Side-chain swaps in an antibody Fv modelled against XisI

The target is the XisI protein from an unclassified Alkalinema.

Target sequence: MERLEQYRDIITALLAEYAGGEVVQADSEIQTIYDRDRDHYQLVSLGWQGNRRFYSVLMNLDIKNGKVWIQRNETDRLTAQALVERGVRKEDIVLGLQPEYARADTGYSIA

Starting Fv, with each chain numbered sequentially: VH: EVQLVESGGGLIQPGGSLRLSCAASGLFLSVYDMHWVRQAPGKGLEWVSVLTRRGKTSYADSVKGRFTISRNNSKNTLYLQMNSLRAEDTAIYYCARSAQGALKSWGQGTLVTVSS VL: DIQMTQSPSSVSASVGDRVTITCRASQGNSSSFAWYQQKPGKAPQLLIYAGNFLPSGVPPRFSGSGSGTDFTLTITSLQPEDFASYYCQQRDLKSRITFGGGTKVEIK

Predicted starting complex, target first:
Amino acid sequence: MERLEQYRDIITALLAEYAGGEVVQADSEIQTIYDRDRDHYQLVSLGWQGNRRFYSVLMNLDIKNGKVWIQRNETDRLTAQALVERGVRKEDIVLGLQPEYARADTGYSIA
Amino acid sequence: EVQLVESGGGLIQPGGSLRLSCAASGLFLSVYDMHWVRQAPGKGLEWVSVLTRRGKTSYADSVKGRFTISRNNSKNTLYLQMNSLRAEDTAIYYCARSAQGALKSWGQGTLVTVSS
Amino acid sequence: DIQMTQSPSSVSASVGDRVTITCRASQGNSSSFAWYQQKPGKAPQLLIYAGNFLPSGVPPRFSGSGSGTDFTLTITSLQPEDFASYYCQQRDLKSRITFGGGTKVEIK
Repeated sequence: MERLEQYRDIITALLAEYAGGEVVQADSEIQTIYDRDRDHYQLVSLGWQGNRRFYSVLMNLDIKNGKVWIQRNETDRLTAQALVERGVRKEDIVLGLQPEYARADTGYSIA
Repeated sequence: EVQLVESGGGLIQPGGSLRLSCAASGLFLSVYDMHWVRQAPGKGLEWVSVLTRRGKTSYADSVKGRFTISRNNSKNTLYLQMNSLRAEDTAIYYCARSAQGALKSWGQGTLVTVSS
Repeated sequence: DIQMTQSPSSVSASVGDRVTITCRASQGNSSSFAWYQQKPGKAPQLLIYAGNFLPSGVPPRFSGSGSGTDFTLTITSLQPEDFASYYCQQRDLKSRITFGGGTKVEIK
């Protein structure tokens, strides 16, 4: 449980750091969305360009069975590397955005 | 669906100026690093410039001082102002969105021809 | 600036062949490495990112490997739709990009 709370703190800090970037638009925002009860963590960009609606999940990280799953990353962050640098063990990282056959030779966990 | 559509290409004489536009839909340009990449006919890819989400710019040596990358957030449009054009600037110009250190989304390109 | 040496410049191969393309960077301070496929008349498409990660939809016959200054793209069983030009790319820590010279893969 101590490691799980550490991973939650690492994930939320990573997302908050990106959300604090230099994005300035009157009709747009970046949201951090944390569900610590079910361990779903998202960074979302949303708003309006004129009369067009924009909604995009920039990053989605989950914790499943004590492991951090990278489910989506549309940012320029190298998220697996950033997690390791912040103290997530490589065996506790899953590249969920990769098909299973592509995970085996990465040095991260398959599942 | 993310789309990047370049425009503003055409025929121009050496020494002339041209402004390329890249209109984006399905995303806000301001949250991404955006690049221009060009390709001369029958040649390889050449990186031209980046505008980072934080507003910093960088240029290839071959275009530095002549080209300016910028964006207009309210129009969700990226620009490349090209001045003092030379024959070697003849190319298809692509705009592209960076993600995870790579150019993940590309436009269709716009042709710039510089000839006398 | 970082120089990228990509080889070979072209290869002629048959369906089912294994094709290997290499890139060497002049310096090992790259933050990221990628491969692109470009079919005639089309924009490039991302094929491999972060050295060995595949985007959704890229078939398993494509793989990336290498580290530091030496990187390899492998196609384990060449298909007719794989005839294209391939480019390697690295990005430095200041978001500057350098491409390799390209490799044209021609199907016999």

All structures and effects on binding reported here are computed, not measured.

Candidate 1. In silico, heavy Arg53→Lys should lower affinity relative to the parent sequence, the best design so far. Arg53, in CDR-H2, rests against target Tyr18. Lysine instead forms a salt bridge with target Glu22, but lies near the like charge of target Arg77. Heavy Val31 also loses its backbone hydrogen bond to Tyr18 and its contact with target Ile30. The new ion pair brings no net gain, and the swap is dropped.

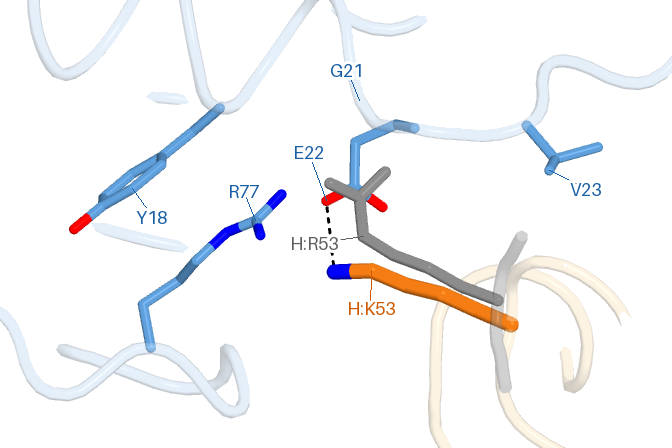
Heavy Arg53→Lys, with the old side chain in gray, the new one in orange, and target residues including Tyr18, Glu22 and Arg77 in blue. Throughout, dashed lines are the polar contacts of just the one model drawn; the description keeps to bonds found in a majority of the models.

Candidate 2. Benchmarked against the parent sequence, heavy Arg53→Tyr ranks lower for predicted binding. The ring keeps the contact with target Tyr18. Elsewhere, heavy Ala24 and Val31 gain contacts, while light Val58 loses a backbone hydrogen bond to target Tyr101. These mixed changes do not clearly explain the decline, and arginine stays.

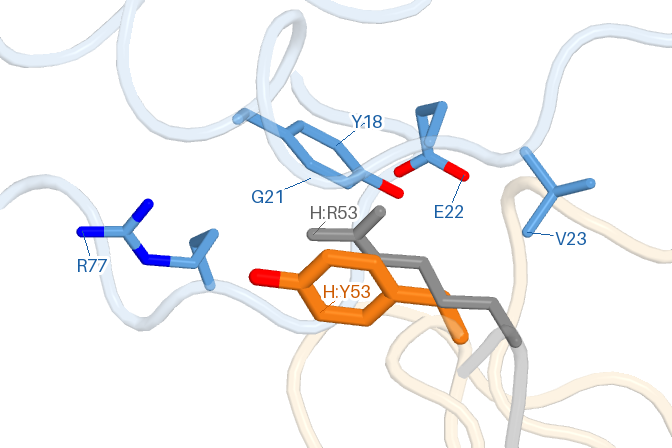
Heavy Arg53→Tyr with target Tyr18, Glu22 and Arg77.

Candidate 3. With light Phe53→Tyr, the candidate matches the parent sequence in the model. This CDR-L2 ring lies against target Leu95, Gln98, Thr106 and Tyr108. Tyrosine keeps all but Tyr108, and its hydroxyl finds no hydrogen-bond partner on the target. Either aromatic residue seems to suit the patch, and phenylalanine is retained.

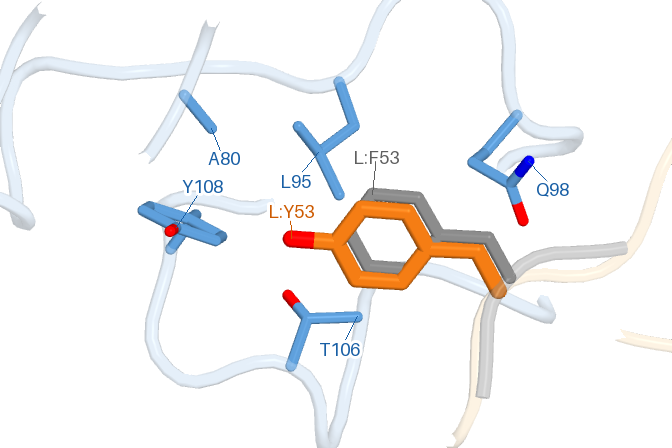
Light Phe53→Tyr with target Leu95, Gln98, Thr106 and Tyr108.

Candidate 4. The heavy Tyr32→Arg swap seems to hurt predicted binding. Tyr32, in CDR-H1, sits against target Leu58, whereas arginine only grazes target Ser56, Leu58 and Glu74 and forms no salt bridge. Heavy Val31 reaches Leu58 but loses its hydrogen bond to target Tyr18. A flexible, charged side chain is probably a poorer partner for leucine than a ring, and the swap is discarded.

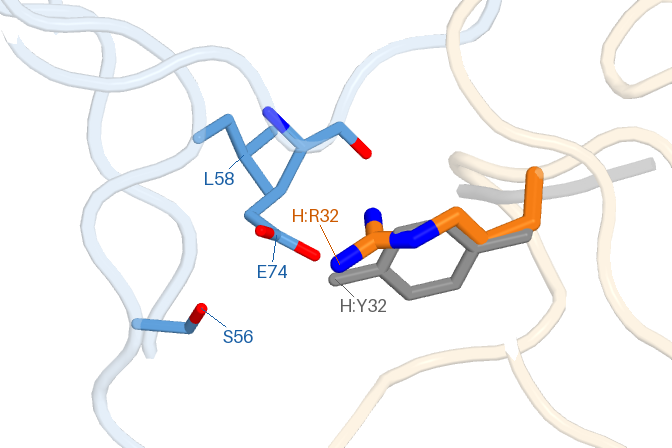
Heavy Tyr32→Arg with target Ser56, Leu58 and Glu74.

Candidate 5. The heavy Ser98→Tyr variant is predicted to bind far less strongly than the parent sequence. Ser98, in CDR-H3, hydrogen-bonds to target Asp76. With tyrosine, the complex cannot be placed reliably, so no new contacts can be described. The ring may be too large for this site, and serine remains.

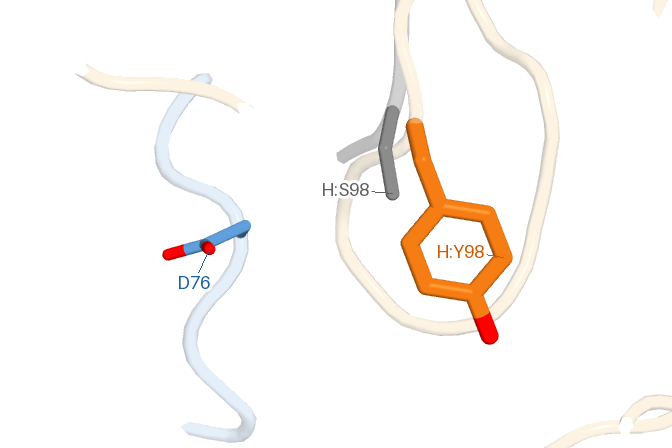
Heavy Ser98→Tyr with target Asp76.

Candidate 6. Heavy Arg53→Met appears to impair modelled binding. Methionine leaves target Tyr18 for target Glu22, whose charge it cannot complement, and heavy Val31 loses its backbone hydrogen bond to Tyr18. Like lysine and tyrosine, it fails to stand in for arginine, although the three share no single lost contact. The parent sequence is unchanged.

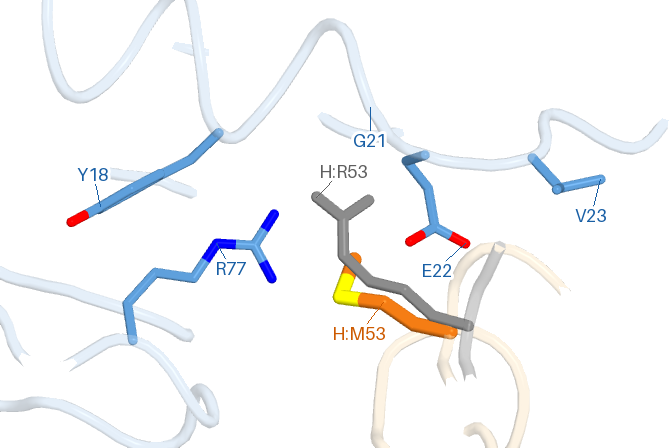
Heavy Arg53→Met with target Tyr18, Glu22 and Arg77.

Candidate 7. In silico, heavy Asp33→Asn should raise affinity. Asp33, in CDR-H1, places a negative charge close to target Asp76. Asparagine is similar in size but neutral, and it both packs against Asp76 and hydrogen-bonds to it. Turning a repulsion into a bond is the likely source of the gain. Heavy Arg54 also bonds to the backbone of target Gly20 and heavy Val31 meets target Leu58, while heavy Asn73 loses its packing against target Gln25. This candidate becomes the parent sequence.

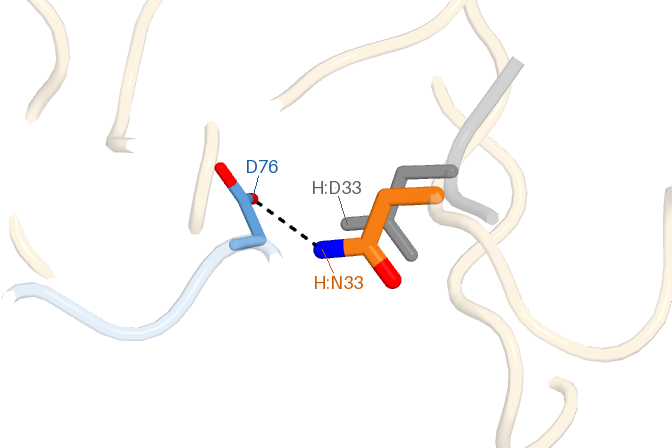
Heavy Asp33→Asn with target Asp76.

Candidate 8. Set against the new parent sequence, heavy Gly101→Pro/light Phe53→Gly ranks far lower for predicted binding. The backbone of Gly101, in CDR-H3, hydrogen-bonds to target Asp76; proline, which has no amide hydrogen to donate, makes no lasting contact. Removing the light-chain ring gives up target Leu95, Gln98 and Thr106 for a glancing touch on Pro99. Heavy Gln100 also loses its hold on target Asn73. Either swap could be responsible, and neither is kept.

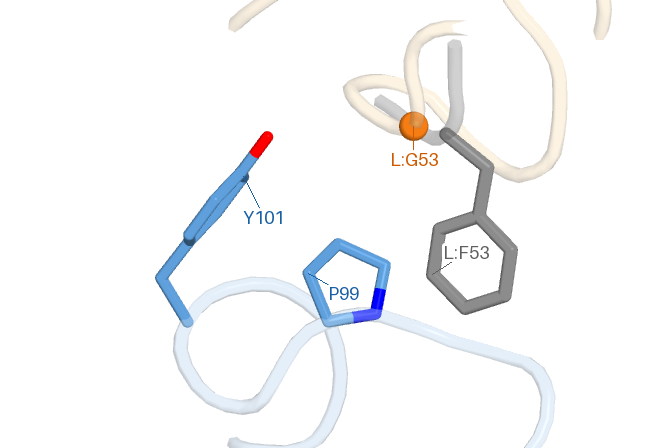
Light Phe53→Gly with target Pro99 and Tyr101, the old binder laid onto the new pose.

Candidate 9. With heavy Ala99→Val/heavy Gly101→His, the candidate outperforms the parent sequence in the model. Both positions lie in CDR-H3. Valine, like alanine, leans on target Glu74. Histidine preserves the backbone bond to target Asp76 and adds packing against Asp76 and Leu78. Heavy Ser30 and Asn73 also gain contacts with target Gln25. Covering more surface while keeping the backbone bond plausibly helps, but the two swaps cannot be credited separately. Both are carried forward.

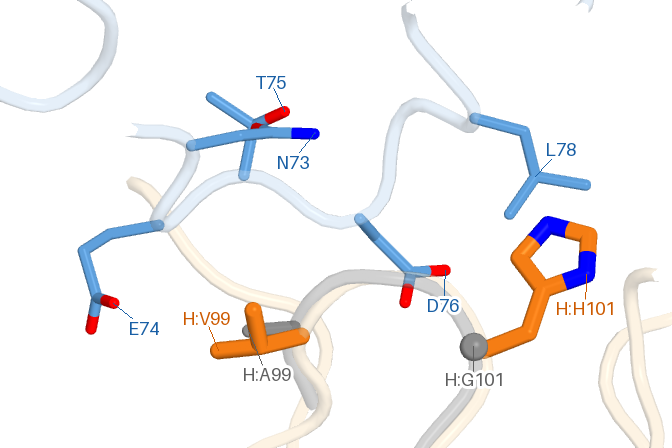
Heavy Ala99→Val/heavy Gly101→His with target Glu74, Asp76 and Leu78.

Candidate 10. The light Ser31→Arg swap seems to do little to predicted binding. Ser31, in CDR-L1, hydrogen-bonds to target Gln81. Arginine packs against that residue instead and forms no salt bridge, while heavy Asn33 loses its packing against target Asp76. The trade looks even, and serine is retained.

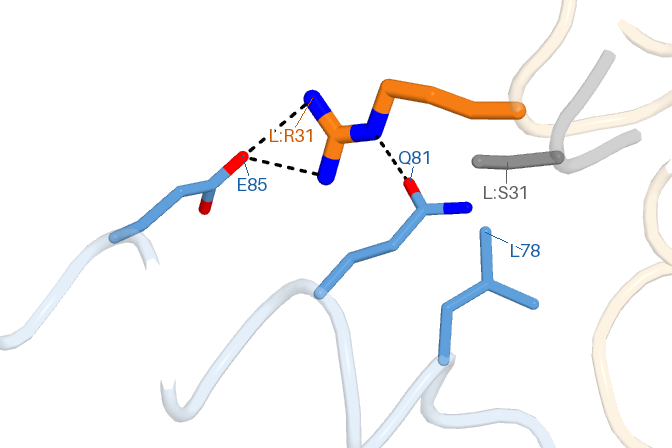
Light Ser31→Arg with target Leu78, Gln81 and Glu85.

Candidate 11. The heavy Tyr32→Phe variant is expected to bind about as strongly as the parent sequence. Both rings rest on target Leu58, and no other contact changes. Together with the arginine result, this suggests that the ring matters and the hydroxyl is dispensable. Tyrosine stays.

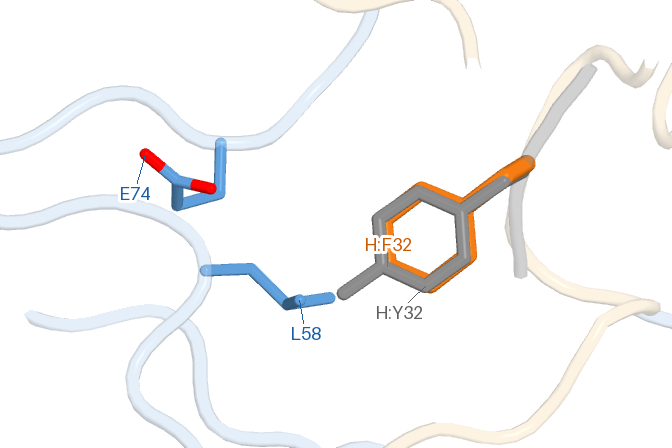
Heavy Tyr32→Phe with target Leu58 and Glu74.

Candidate 12. Light Leu54→Gln appears to have no real effect on modelled binding. This CDR-L2 residue bonds to target Gln98 through its backbone, which glutamine does too, probably explaining the tolerance. Added contacts from heavy Ala24 and Val31 bring no clear benefit, and the swap is not adopted.

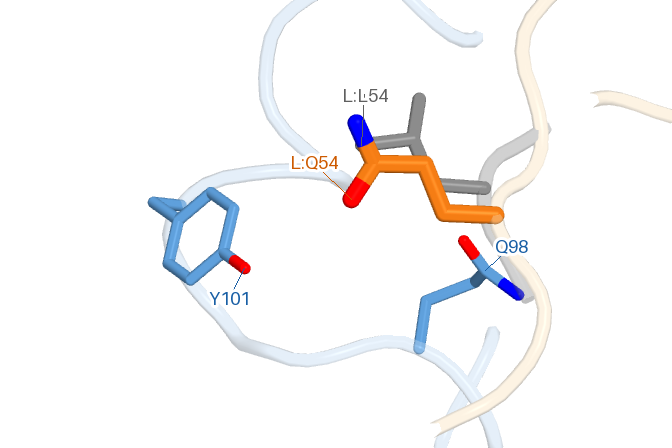
Light Leu54→Gln with target Gln98 and Tyr101.

Candidate 13. In silico, heavy Phe28→Leu/heavy Ser98→Arg should lower affinity. Phe28, in CDR-H1, spreads across target strand residues Ser28, Gly47, Trp48, Gln49 and Phe54, of which the smaller leucine reaches only Phe54. Arg98 replaces serine's hydrogen bond to target Asp76 with a salt bridge, but light Arg91 loses its own bridge to Asp76 and heavy Asn33 no longer packs there. Both swaps may contribute, and the pair is set aside.

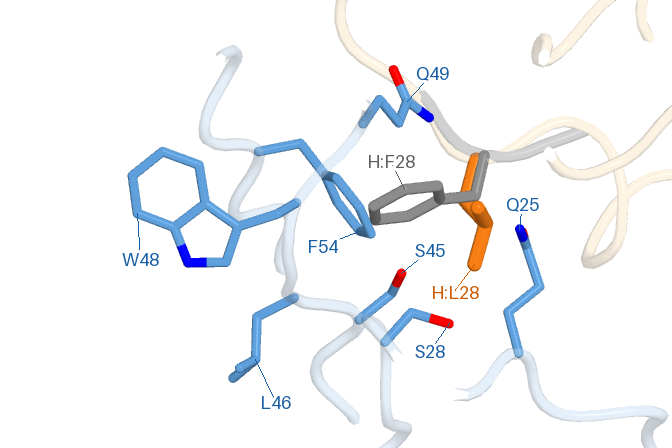
Heavy Phe28→Leu with target Ser28, Trp48, Gln49 and Phe54.

Candidate 14. Compared with the parent sequence, heavy Ser98→Lys ranks lower for predicted binding. Lysine also trades the hydrogen bond for a salt bridge to target Asp76, again at the cost of the light Arg91 bridge and the heavy Asn33 packing. A long cation seems to displace existing partners of Asp76. As with tyrosine and arginine, crowding is a plausible reading, and serine is kept.

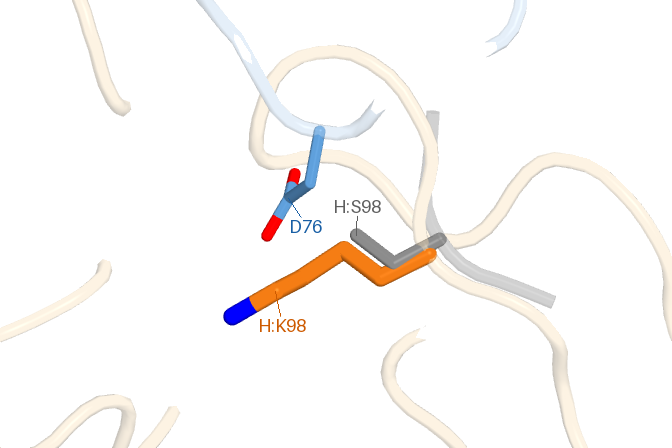
Heavy Ser98→Lys with target Asp76.

Candidate 15. With heavy Leu27→Asn, the candidate outperforms the parent sequence in the model. Leu27, in CDR-H1, only brushes target Gln49 and Phe54. Asparagine hydrogen-bonds to target Ser45 and packs against Ser56, suggesting that an amide suits these small polar strand residues better than a hydrocarbon. Heavy Ser74 gains a backbone bond to Gln49, while heavy Val31 loses contact with target Ile30. The swap joins the parent sequence.

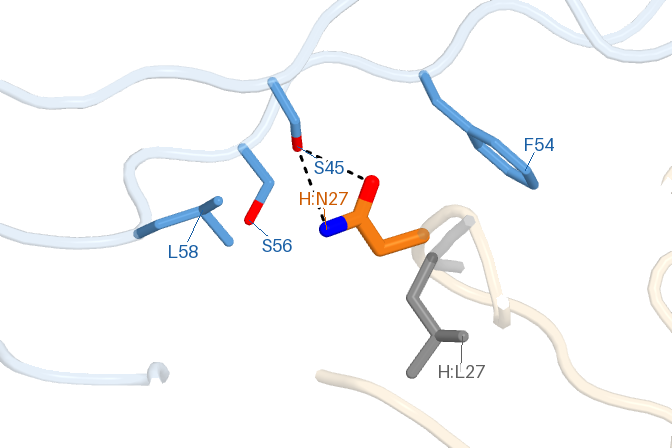
Heavy Leu27→Asn with target Ser45, Phe54 and Ser56.

Candidate 16. The heavy Arg53→Gly swap seems to leave predicted binding about the same. In this parent sequence, Arg53 both packs against and hydrogen-bonds to target Tyr18. Glycine merely skims target Val23, and heavy Val31 also loses its bond to Tyr18. Heavy Phe28 gains contact with target Gln49, and heavy His101 bonds to the backbone of target Asp76. The contacts do not explain why glycine is tolerated when lysine, tyrosine and methionine were not, though those were tested in the starting design. Arginine is retained.

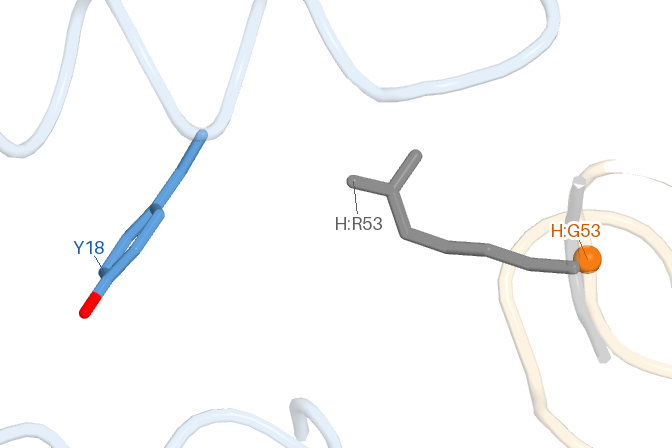
Heavy Arg53→Gly with target Tyr18.

The best design overall is candidate 15, which carries heavy Leu27→Asn/Asp33→Asn/Ala99→Val/Gly101→His and an unchanged light chain. Its interface is modelled with confidence, and it is predicted to bind far better than the starting Fv.

Final sequence: VH: EVQLVESGGGLIQPGGSLRLSCAASGNFLSVYNMHWVRQAPGKGLEWVSVLTRRGKTSYADSVKGRFTISRNNSKNTLYLQMNSLRAEDTAIYYCARSVQHALKSWGQGTLVTVSS VL: DIQMTQSPSSVSASVGDRVTITCRASQGNSSSFAWYQQKPGKAPQLLIYAGNFLPSGVPPRFSGSGSGTDFTLTITSLQPEDFASYYCQQRDLKSRITFGGGTKVEIK

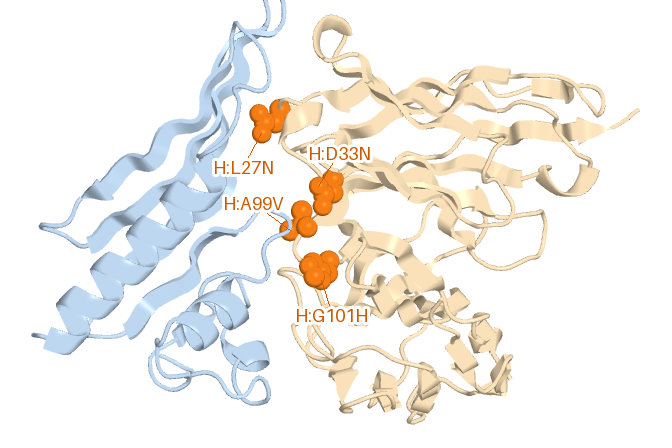
The whole final complex, with the target in pale blue, the binder in pale orange and the side chains that differ from the start as orange spheres.

The predictions favor a binder organized around target Glu74 and Asp76. Heavy Arg97 and Lys104 pair with Glu74, and light Arg91 with Asp76. The other partners of Asp76 are neutral: asparagine at heavy 33, a small serine at heavy 98, and the backbones of heavy 100 and 101. Valine at heavy 99 and histidine at heavy 101 are favored as a pair.

On the target's strands, the models favor an amide at heavy 27 for Ser45 and Ser56, and either aromatic ring tested at heavy 32 for Leu58. Rings at heavy 28 and light 53 cover the patches around target Phe54 and Leu95, although each was removed only alongside another swap. Light 31 and 54 tolerate the replacements tried.

The predictions argue against an acid at heavy 33, bulky or long cationic residues at heavy 98, arginine at heavy 32, and lysine, tyrosine or methionine at heavy 53. Proline at heavy 101 is suspect but was not tested alone. A new salt bridge is not in itself favored, particularly when it displaces contacts already in place.